# Editing a nanobody against a DUF424 family protein

The target is a DUF424 family protein from a Candidatus Woesearchaeota archaeon: MFYYKIHESHAGYLIAACDKSICGKTLKSKGLEFHVNPRFYKDKTASPTQMKKLLQIASSANLIGKDVVQLAVDLGLIDKENVIKIQGIPHAQVVVVQL

The starting binder is a 121-residue nanobody, numbered sequentially rather than by an antibody scheme: EVQLVESGGGLVQAGGFLRLSCELRGSIDDYDALAWFRQAPGKEREFVAGMNYDTNYAEFVKGRFTISRDNAKSTVYLQMSSLKPEDTAIYFCARDEFGSVFSLASYYQYWGRGTQVTVSS

Predicted starting complex, target first:
Amino acid sequence: MFYYKIHESHAGYLIAACDKSICGKTLKSKGLEFHVNPRFYKDKTASPTQMKKLLQIASSANLIGKDVVQLAVDLGLIDKENVIKIQGIPHAQVVVVQL
Amino acid sequence: EVQLVESGGGLVQAGGFLRLSCELRGSIDDYDALAWFRQAPGKEREFVAGMNYDTNYAEFVKGRFTISRDNAKSTVYLQMSSLKPEDTAIYFCARDEFGSVFSLASYYQYWGRGTQVTVSS
């Protein structure tokens, strides 16, 4: 299950989404810090099926977590090589190709 | 199209203060992550401060700098105080359109051309 927040952008919608288990945590790796900020990522919840639909209508997405990033990889929205890991947790920033 | 234009750099004595400004022009979103980086001669560009809903500061800042944002003016600021000669650098404003406040420069798609800060001893 995921938390997500829809941010209105000049080009459509940015979906900020995270795995529920990591929301509110600060991830640290090799001097790098990343805060999984609930103000950015947490508004509503989504099942995997609901998240797939959300990502298909988004203009862009900011995804943090093993499961939410894998879901985007499975949808063909991101290349696995472009995923960065922070404390072993995948993070991806993606433009969703929708014309 | 987004342009970032820094200003407010200059020469200042050690212990002094400066306020840097970065005007963001073009299509700007409220969730954009905005950051300041700096680069001293012969060194790599390093993170100074960033913000979205929270603020994040490099450890060397130690409470001396404050990042802030005025959305009505599409401007981000770096208020610098207790300046030291080692703060001498070109300061760059940067924007991540996906909203990540992070210390890796490669996360940021848009950069200003920088403003020089020189702190004399």

The site on the target runs from His7 through His10 and Leu14, across helical Arg39 and Phe40, to strand residues Leu32 through His35. It also includes the target's strand surface, where polar Asn62, His91 and Gln93 mix with hydrophobic Ile84, Ile86 and Val95.

All structures and binding changes here are computed, not measured. Each round edits the baseline, the best design so far.

## Round 1: F102M/L104R

Does F102M/L104R give better predicted affinity than the starting design has?

Result: No, much poorer. In the baseline's CDR3, Phe102 rests against target Leu32, Glu33, Phe34 and Ile86, while the binder's Leu104 grazes target Leu32. The variant cannot be placed reliably. Losing a ring and adding a charge may both suit this largely hydrophobic patch poorly.

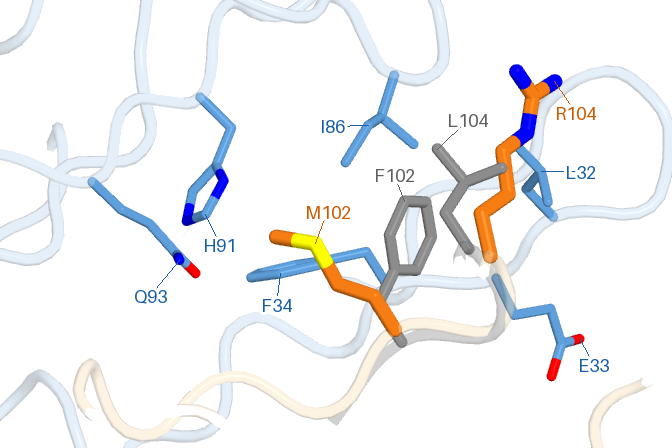
F102M/L104R is overlaid on the earlier pose near target Leu32, Phe34 and Ile86, with old side chains gray, new ones orange and target residues blue. Only one of the repeated predictions is pictured each time, with dashes for its possible hydrogen bonds; only those that persist from model to model count as bonds in the text.

## Round 2: V101L/L104G

What does V101L/L104G do to predicted affinity?

Result: It raises it, and both edits enter the baseline. These CDR3 positions only brush the target, before and after, so their own contacts explain little. Elsewhere, binder Asp54 trades a hydrogen bond to target His35 for a salt bridge to target Arg39, and binder Tyr53 bonds to target His7. Glycine's flexibility may let the binder settle differently.

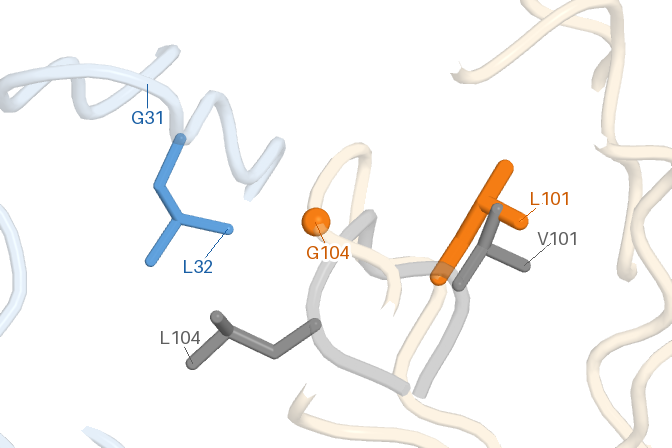
V101L/L104G is shown with target Gly31 and Leu32.

## Round 3: D29F/Y107R

Relative to the baseline, is D29F/Y107R predicted to bind more tightly or more loosely?

Result: More tightly, so both edits carry forward. In CDR1, Asp29 hydrogen-bonds to target His10; phenylalanine gives that up to lie along target Glu8, Ser9 and His10. In CDR3, Arg107 keeps tyrosine's contact with target Ile84 but loses target Leu32. A broad ring may suit the target loop, though neither edit is tested alone.

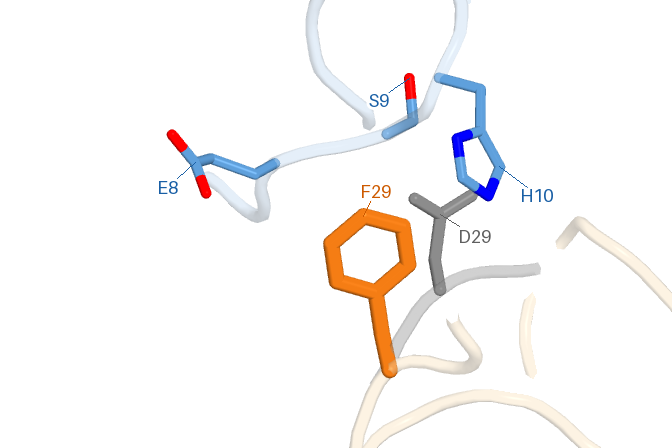
D29F is shown beside target Glu8, Ser9 and His10.

## Round 4: Y31I/N56P

Does Y31I/N56P improve on the baseline's predicted affinity?

Result: No, it is far poorer. Binder Tyr31 nestles against target His7, Leu14 and Phe40 and hydrogen-bonds to the backbone of target Glu8. Isoleucine, shorter and without a hydroxyl, loses that bond and target Phe40. In CDR2, proline drops Asn56's contact with target Leu32 and may also constrain the loop.

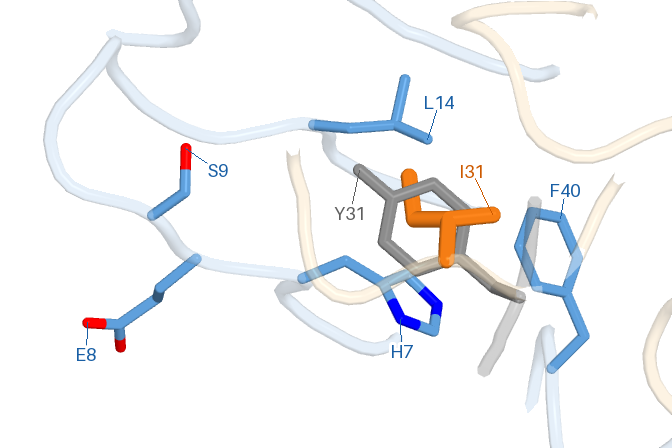
Y31I appears among target His7, Glu8, Leu14 and Phe40.

## Round 5: Y53K/D96Y

What happens to modelled affinity with Y53K/D96Y?

Result: It falls sharply, and no dependable complex emerges. In the baseline, CDR2's Tyr53 leans on target Arg39 and Phe40, and CDR3's Asp96 hydrogen-bonds to target Gln93. Lysine could be repelled by the arginine, while tyrosine could crowd a spot suited to a short polar group.

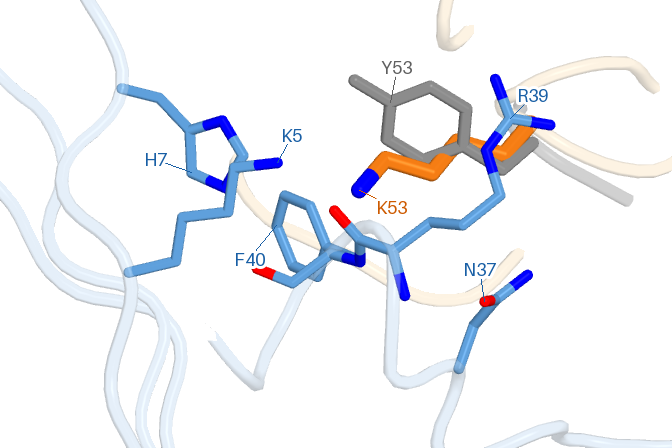
Y53K is overlaid on the earlier pose near target Arg39 and Phe40.

## Round 6: F98M/G99K

Is F98M/G99K computed to be a tighter or a looser binder than the baseline?

Result: Much looser, with no trustworthy placement. CDR3's Phe98 normally covers target Ser60, Gln93, Val94 and Val95, its backbone bonding to target Asn62. Binder Gly99 sits close to target Phe40 and Asn62. Methionine probably replaces the flat ring poorly, and lysine may not fit.

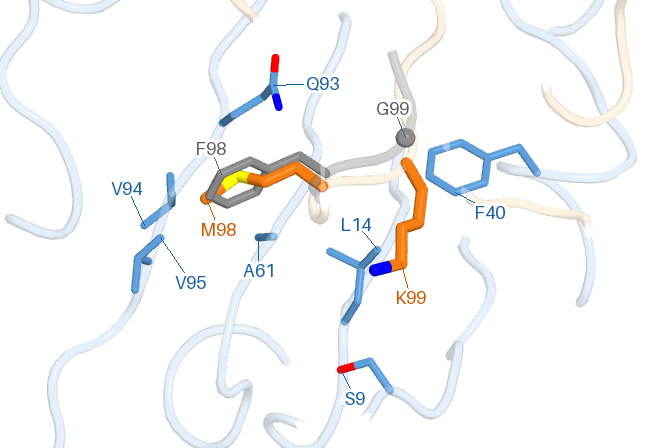
F98M/G99K is shown with target Phe40, Gln93, Val94 and Val95.

## Round 7: Y31L/E97Y

Does Y31L/E97Y bring better expected affinity?

Result: No, much poorer. Binder Leu31 touches target His7 and Ser9 but loses Leu14, Phe40 and the Glu8 backbone bond. In CDR3, Glu97 only skims target Leu14, whereas tyrosine reaches target His10. That apparently cannot offset the losses, which include binder Asp96's bond to target Gln93.

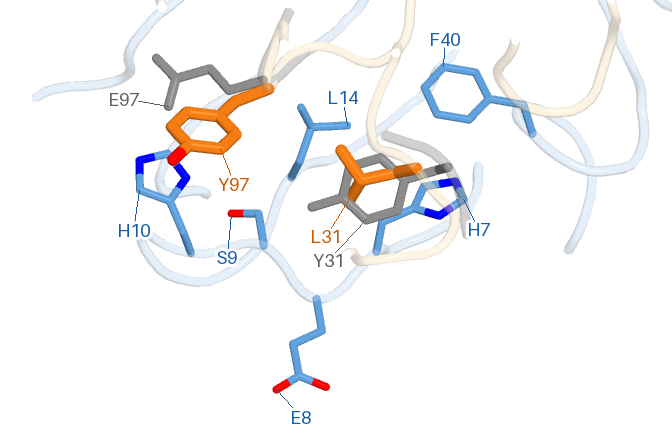
Y31L/E97Y appears with target His7, His10, Leu14 and Phe40.

## Round 8: D96N/F102Y

What does D96N/F102Y do to computed affinity?

Result: It leaves it about unchanged, and the baseline stays. Binder Asn96 keeps aspartate's bond to target Gln93. Binder Tyr102 still meets target Ile84 and His91 and adds hydrogen bonds to target His91 and Gln93, but leaves target Phe34. The new bonds may merely repay the lost packing and the cost of stripping water from a hydroxyl.

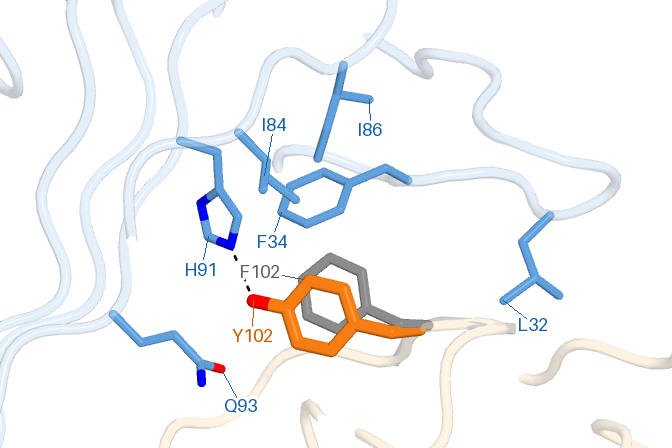
F102Y is shown among target Phe34, Ile84, His91 and Gln93.

## Round 9: F29S/Y31F

Is predicted binding tighter or looser with F29S/Y31F?

Result: Far looser. Where binder Phe29 spans target Glu8 through His10, little serine hardly reaches Glu8. Binder Phe31 preserves the ring contacts but cannot bond to the target Glu8 backbone. CDR1 thus loses both surface coverage and a polar anchor.

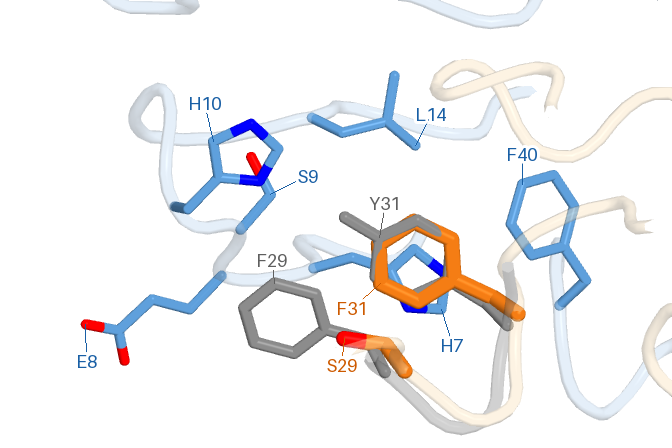
F29S/Y31F appears beside target His7 through His10, Leu14 and Phe40.

## Round 10: N56Y/F102Q

Does N56Y/F102Q beat the baseline's modelled affinity?

Result: No, it falls far short. With tyrosine, binder position 56 moves from target Leu32 to His35, and binder Asp54 loses its bond to that histidine. Binder Gln102 touches target Leu32 and Phe34 but abandons Ile84 and His91, suggesting that a polar amide substitutes poorly for the ring.

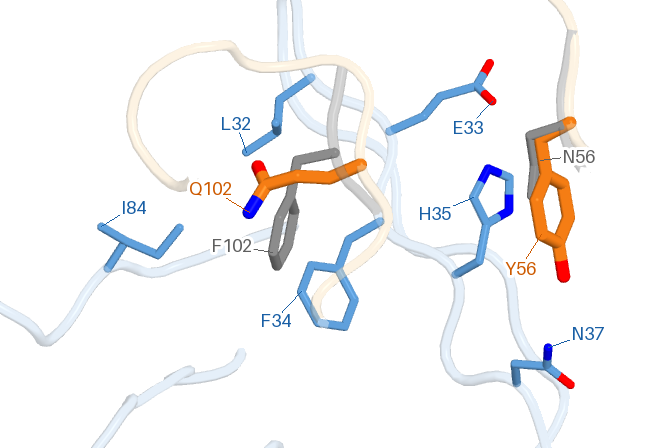
N56Y/F102Q is shown near target Leu32, Phe34, His35 and Ile84, with the old binder overlaid on the new pose.

## Round 11: Y53F/D96N

How does Y53F/D96N affect predicted affinity?

Result: It raises it, and both edits join the baseline. Binder Phe53 still lies against target Arg39 and Phe40, binder Asn96 still bonds to target Gln93, and binder Ser100 gains contact with target Phe34. Shedding a hydroxyl and a charge may make burial cheaper, but such similar contacts do not settle the cause.

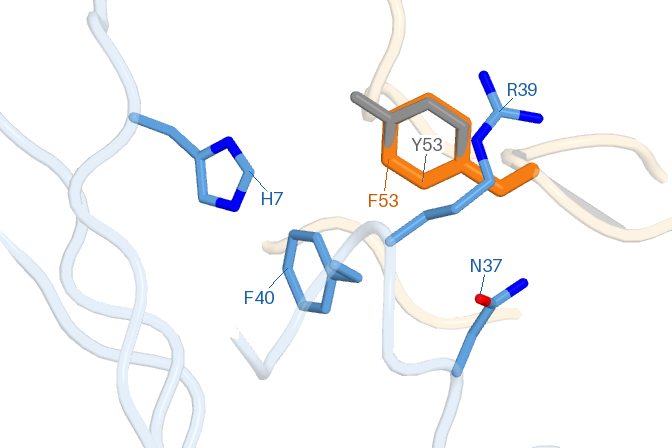
Y53F is shown with target His7, Asn37, Arg39 and Phe40.

## Round 12: R95S/S100R

Is R95S/S100R expected to bind more tightly or more loosely?

Result: Much more loosely, and its position on the target is uncertain. The baseline's CDR3 uses Arg95 to hydrogen-bond to target His10, and its Ser100 bonds to target Asn62 beside target Phe34. Serine at 95 probably lacks the reach, while arginine at 100 probably lacks the room.

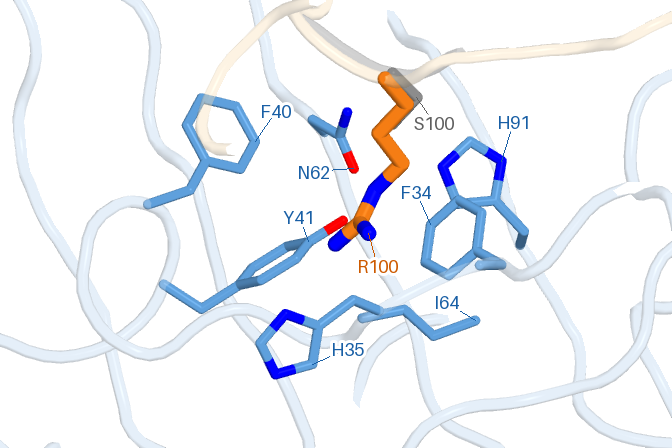
S100R is overlaid on the earlier pose among target Phe34, Tyr41, Asn62 and His91.

## Round 13: D54F/S103H

Does D54F/S103H give better computed affinity?

Result: No, much poorer. Binder Asp54 hydrogen-bonds to target His35 and Asn37; phenylalanine touches both but bonds to neither. In CDR3, histidine swaps Ser103's bond to the target Lys30 backbone for contact with target Leu32. Packing seems a poor exchange for these polar links.

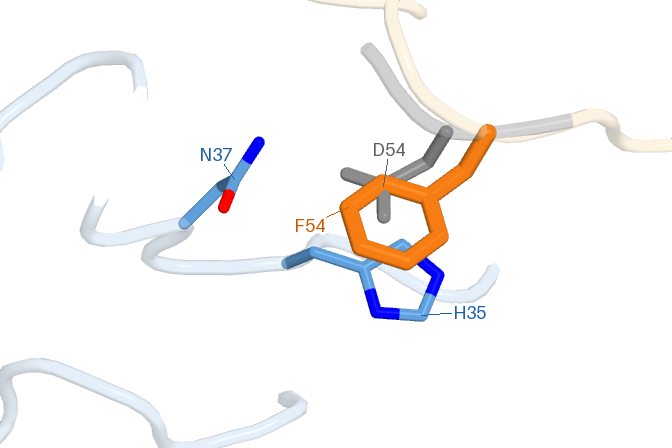
D54F appears beside target His35 and Asn37.

## Round 14: F29H/F53E

What does F29H/F53E do to expected affinity?

Result: It lowers it greatly. Binder His29 keeps target Ser9 but loses Glu8 and His10. Binder Glu53 forms a salt bridge with target Arg39 but leaves target Phe40. Pairing charges apparently does not make up for the packing lost across both positions.

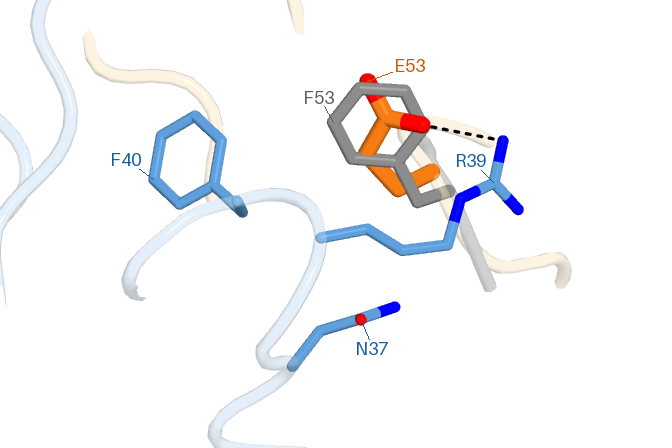
F53E is shown with target Asn37, Arg39 and Phe40.

## Round 15: F53V/S103T

Is F53V/S103T modelled as a tighter or a looser binder?

Result: Looser. Binder Val53 meets target Asn37 instead of Arg39 and Phe40. Binder Thr103 retains serine's bond to the target Lys30 backbone and adds target Leu32. The missing ring is a plausible cause, though CDR1 also loses contacts with target His10.

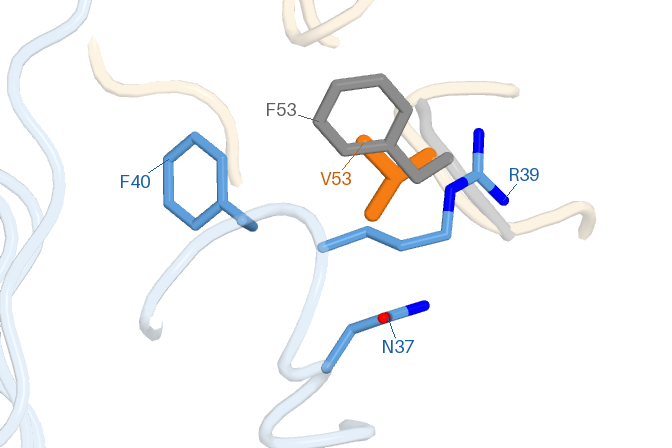
F53V appears near target Asn37, Arg39 and Phe40.

## Round 16: G99M/S103A

Does G99M/S103A improve predicted affinity?

Result: No, it is far poorer. Binder Met99 presses against target His7 and Phe40, where glycine makes little contact, and binder Tyr31 loses its bond to target Glu8, possibly through crowding. Binder Ala103 touches target Leu32 but has no hydroxyl for the target Lys30 backbone.

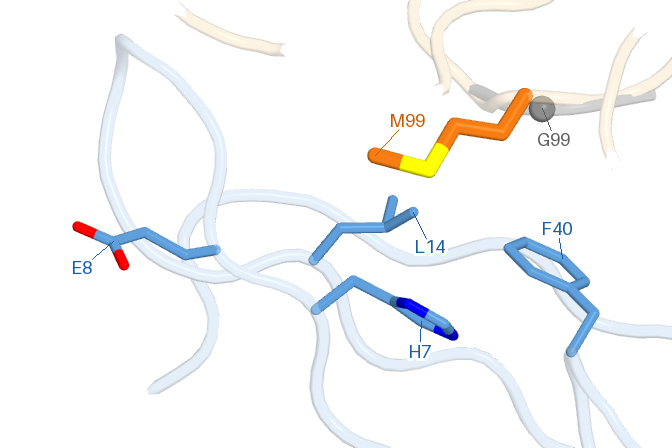
G99M is shown among target His7, Glu8, Leu14 and Phe40.

## Round 17: Y31F/S100T

What happens to computed affinity with Y31F/S100T?

Result: It drops. Binder Thr100 keeps serine's contacts with target Phe34 and Asn62, and binder Phe31 keeps the ring packing. The bond to the target Glu8 backbone disappears, as does binder Ser27's to target His10. Tyrosine's hydroxyl likely matters, although threonine's extra methyl may contribute.

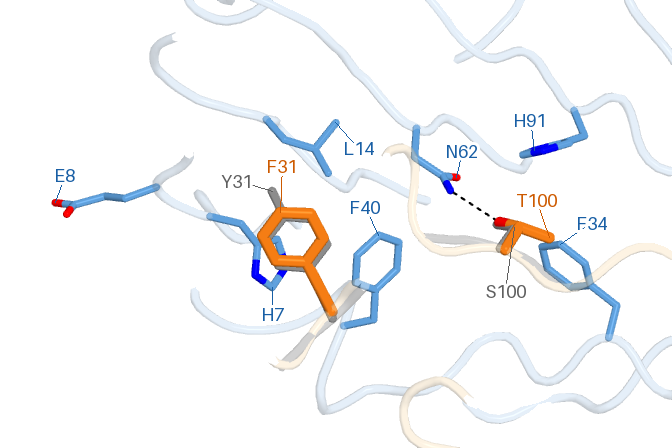
Y31F/S100T appears with target Glu8, Phe34, Phe40 and Asn62.

## Round 18: F29L/F53P

Is expected binding tighter or looser with F29L/F53P?

Result: Much looser. Binder Leu29 holds target Ser9 and His10 but not Glu8, which also loses its bond from binder Tyr31. Binder Pro53 gives up target Arg39 and Phe40 and scarcely reaches Asn37. Neither replacement seems to cover what phenylalanine does.

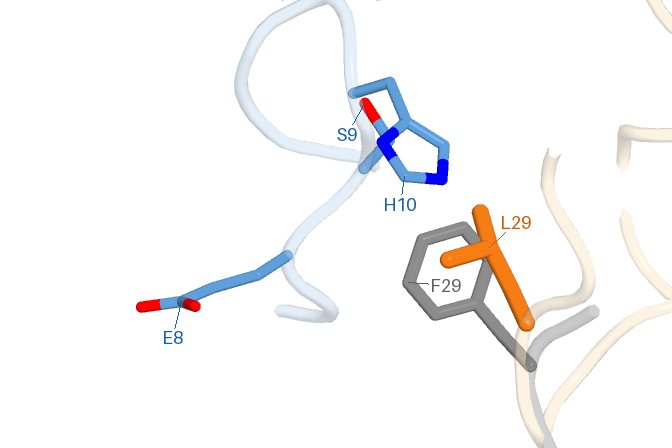
F29L is shown beside target Glu8, Ser9 and His10.

## Round 19: N96T/L101F

Does N96T/L101F give better modelled affinity than the baseline has?

Result: No, much poorer. Binder Thr96 loses the bond to target Gln93 that both aspartate and asparagine make, perhaps because its hydroxyl falls short. Binder Phe101, like leucine, only grazes target Phe34, so its added bulk brings little contact.

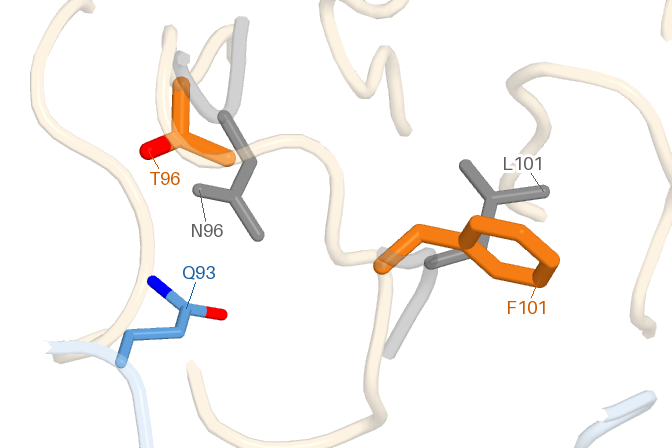
N96T/L101F is shown with target Gln93.

## The design with D29F/Y53F/D96N/V101L/L104G/Y107R

The best design combines the edits of rounds 2, 3 and 11. Its modelled interface is confident, and it is predicted to bind far better than the start.

Its sequence is: EVQLVESGGGLVQAGGFLRLSCELRGSIFDYDALAWFRQAPGKEREFVAGMNFDTNYAEFVKGRFTISRDNAKSTVYLQMSSLKPEDTAIYFCARNEFGSLFSGASRYQYWGRGTQVTVSS

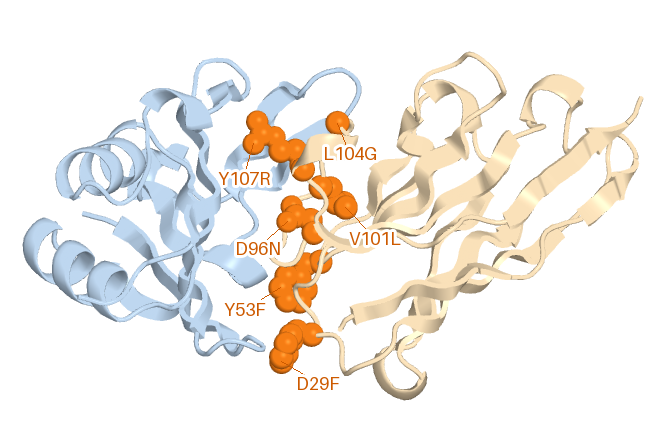
The whole complex shows the target in pale blue and the binder in pale orange, with side chains that differ from the start as orange spheres.

## What does this target want?

The predictions favor aromatic rings in all three binder loops. In CDR1, Phe29 covers target Glu8 through His10, while the binder's Tyr31 offers its ring to target His7, Leu14 and Phe40 and its hydroxyl to the target Glu8 backbone. CDR2's Phe53 meets target Arg39 and Phe40. CDR3's Phe98 covers target Gln93 through Val95, and its Phe102 sits among target Phe34, Ile84, Ile86 and His91, where tyrosine also appears tolerable.

Between the rings, they favor short hydrogen-bonding side chains on the binder: Asp54 for target His35 and Asn37, asparagine or aspartate at 96 for target Gln93, Ser100 for target Asn62, and Ser103 for the target Lys30 backbone. The binder's longer Arg95 reaches target His10.

They disfavor removing those rings, dropping the hydroxyl of binder Tyr31, trading polar links for bulk, or putting long side chains at binder positions 99 and 100. Because the edits come in pairs, each single-position preference remains an inference.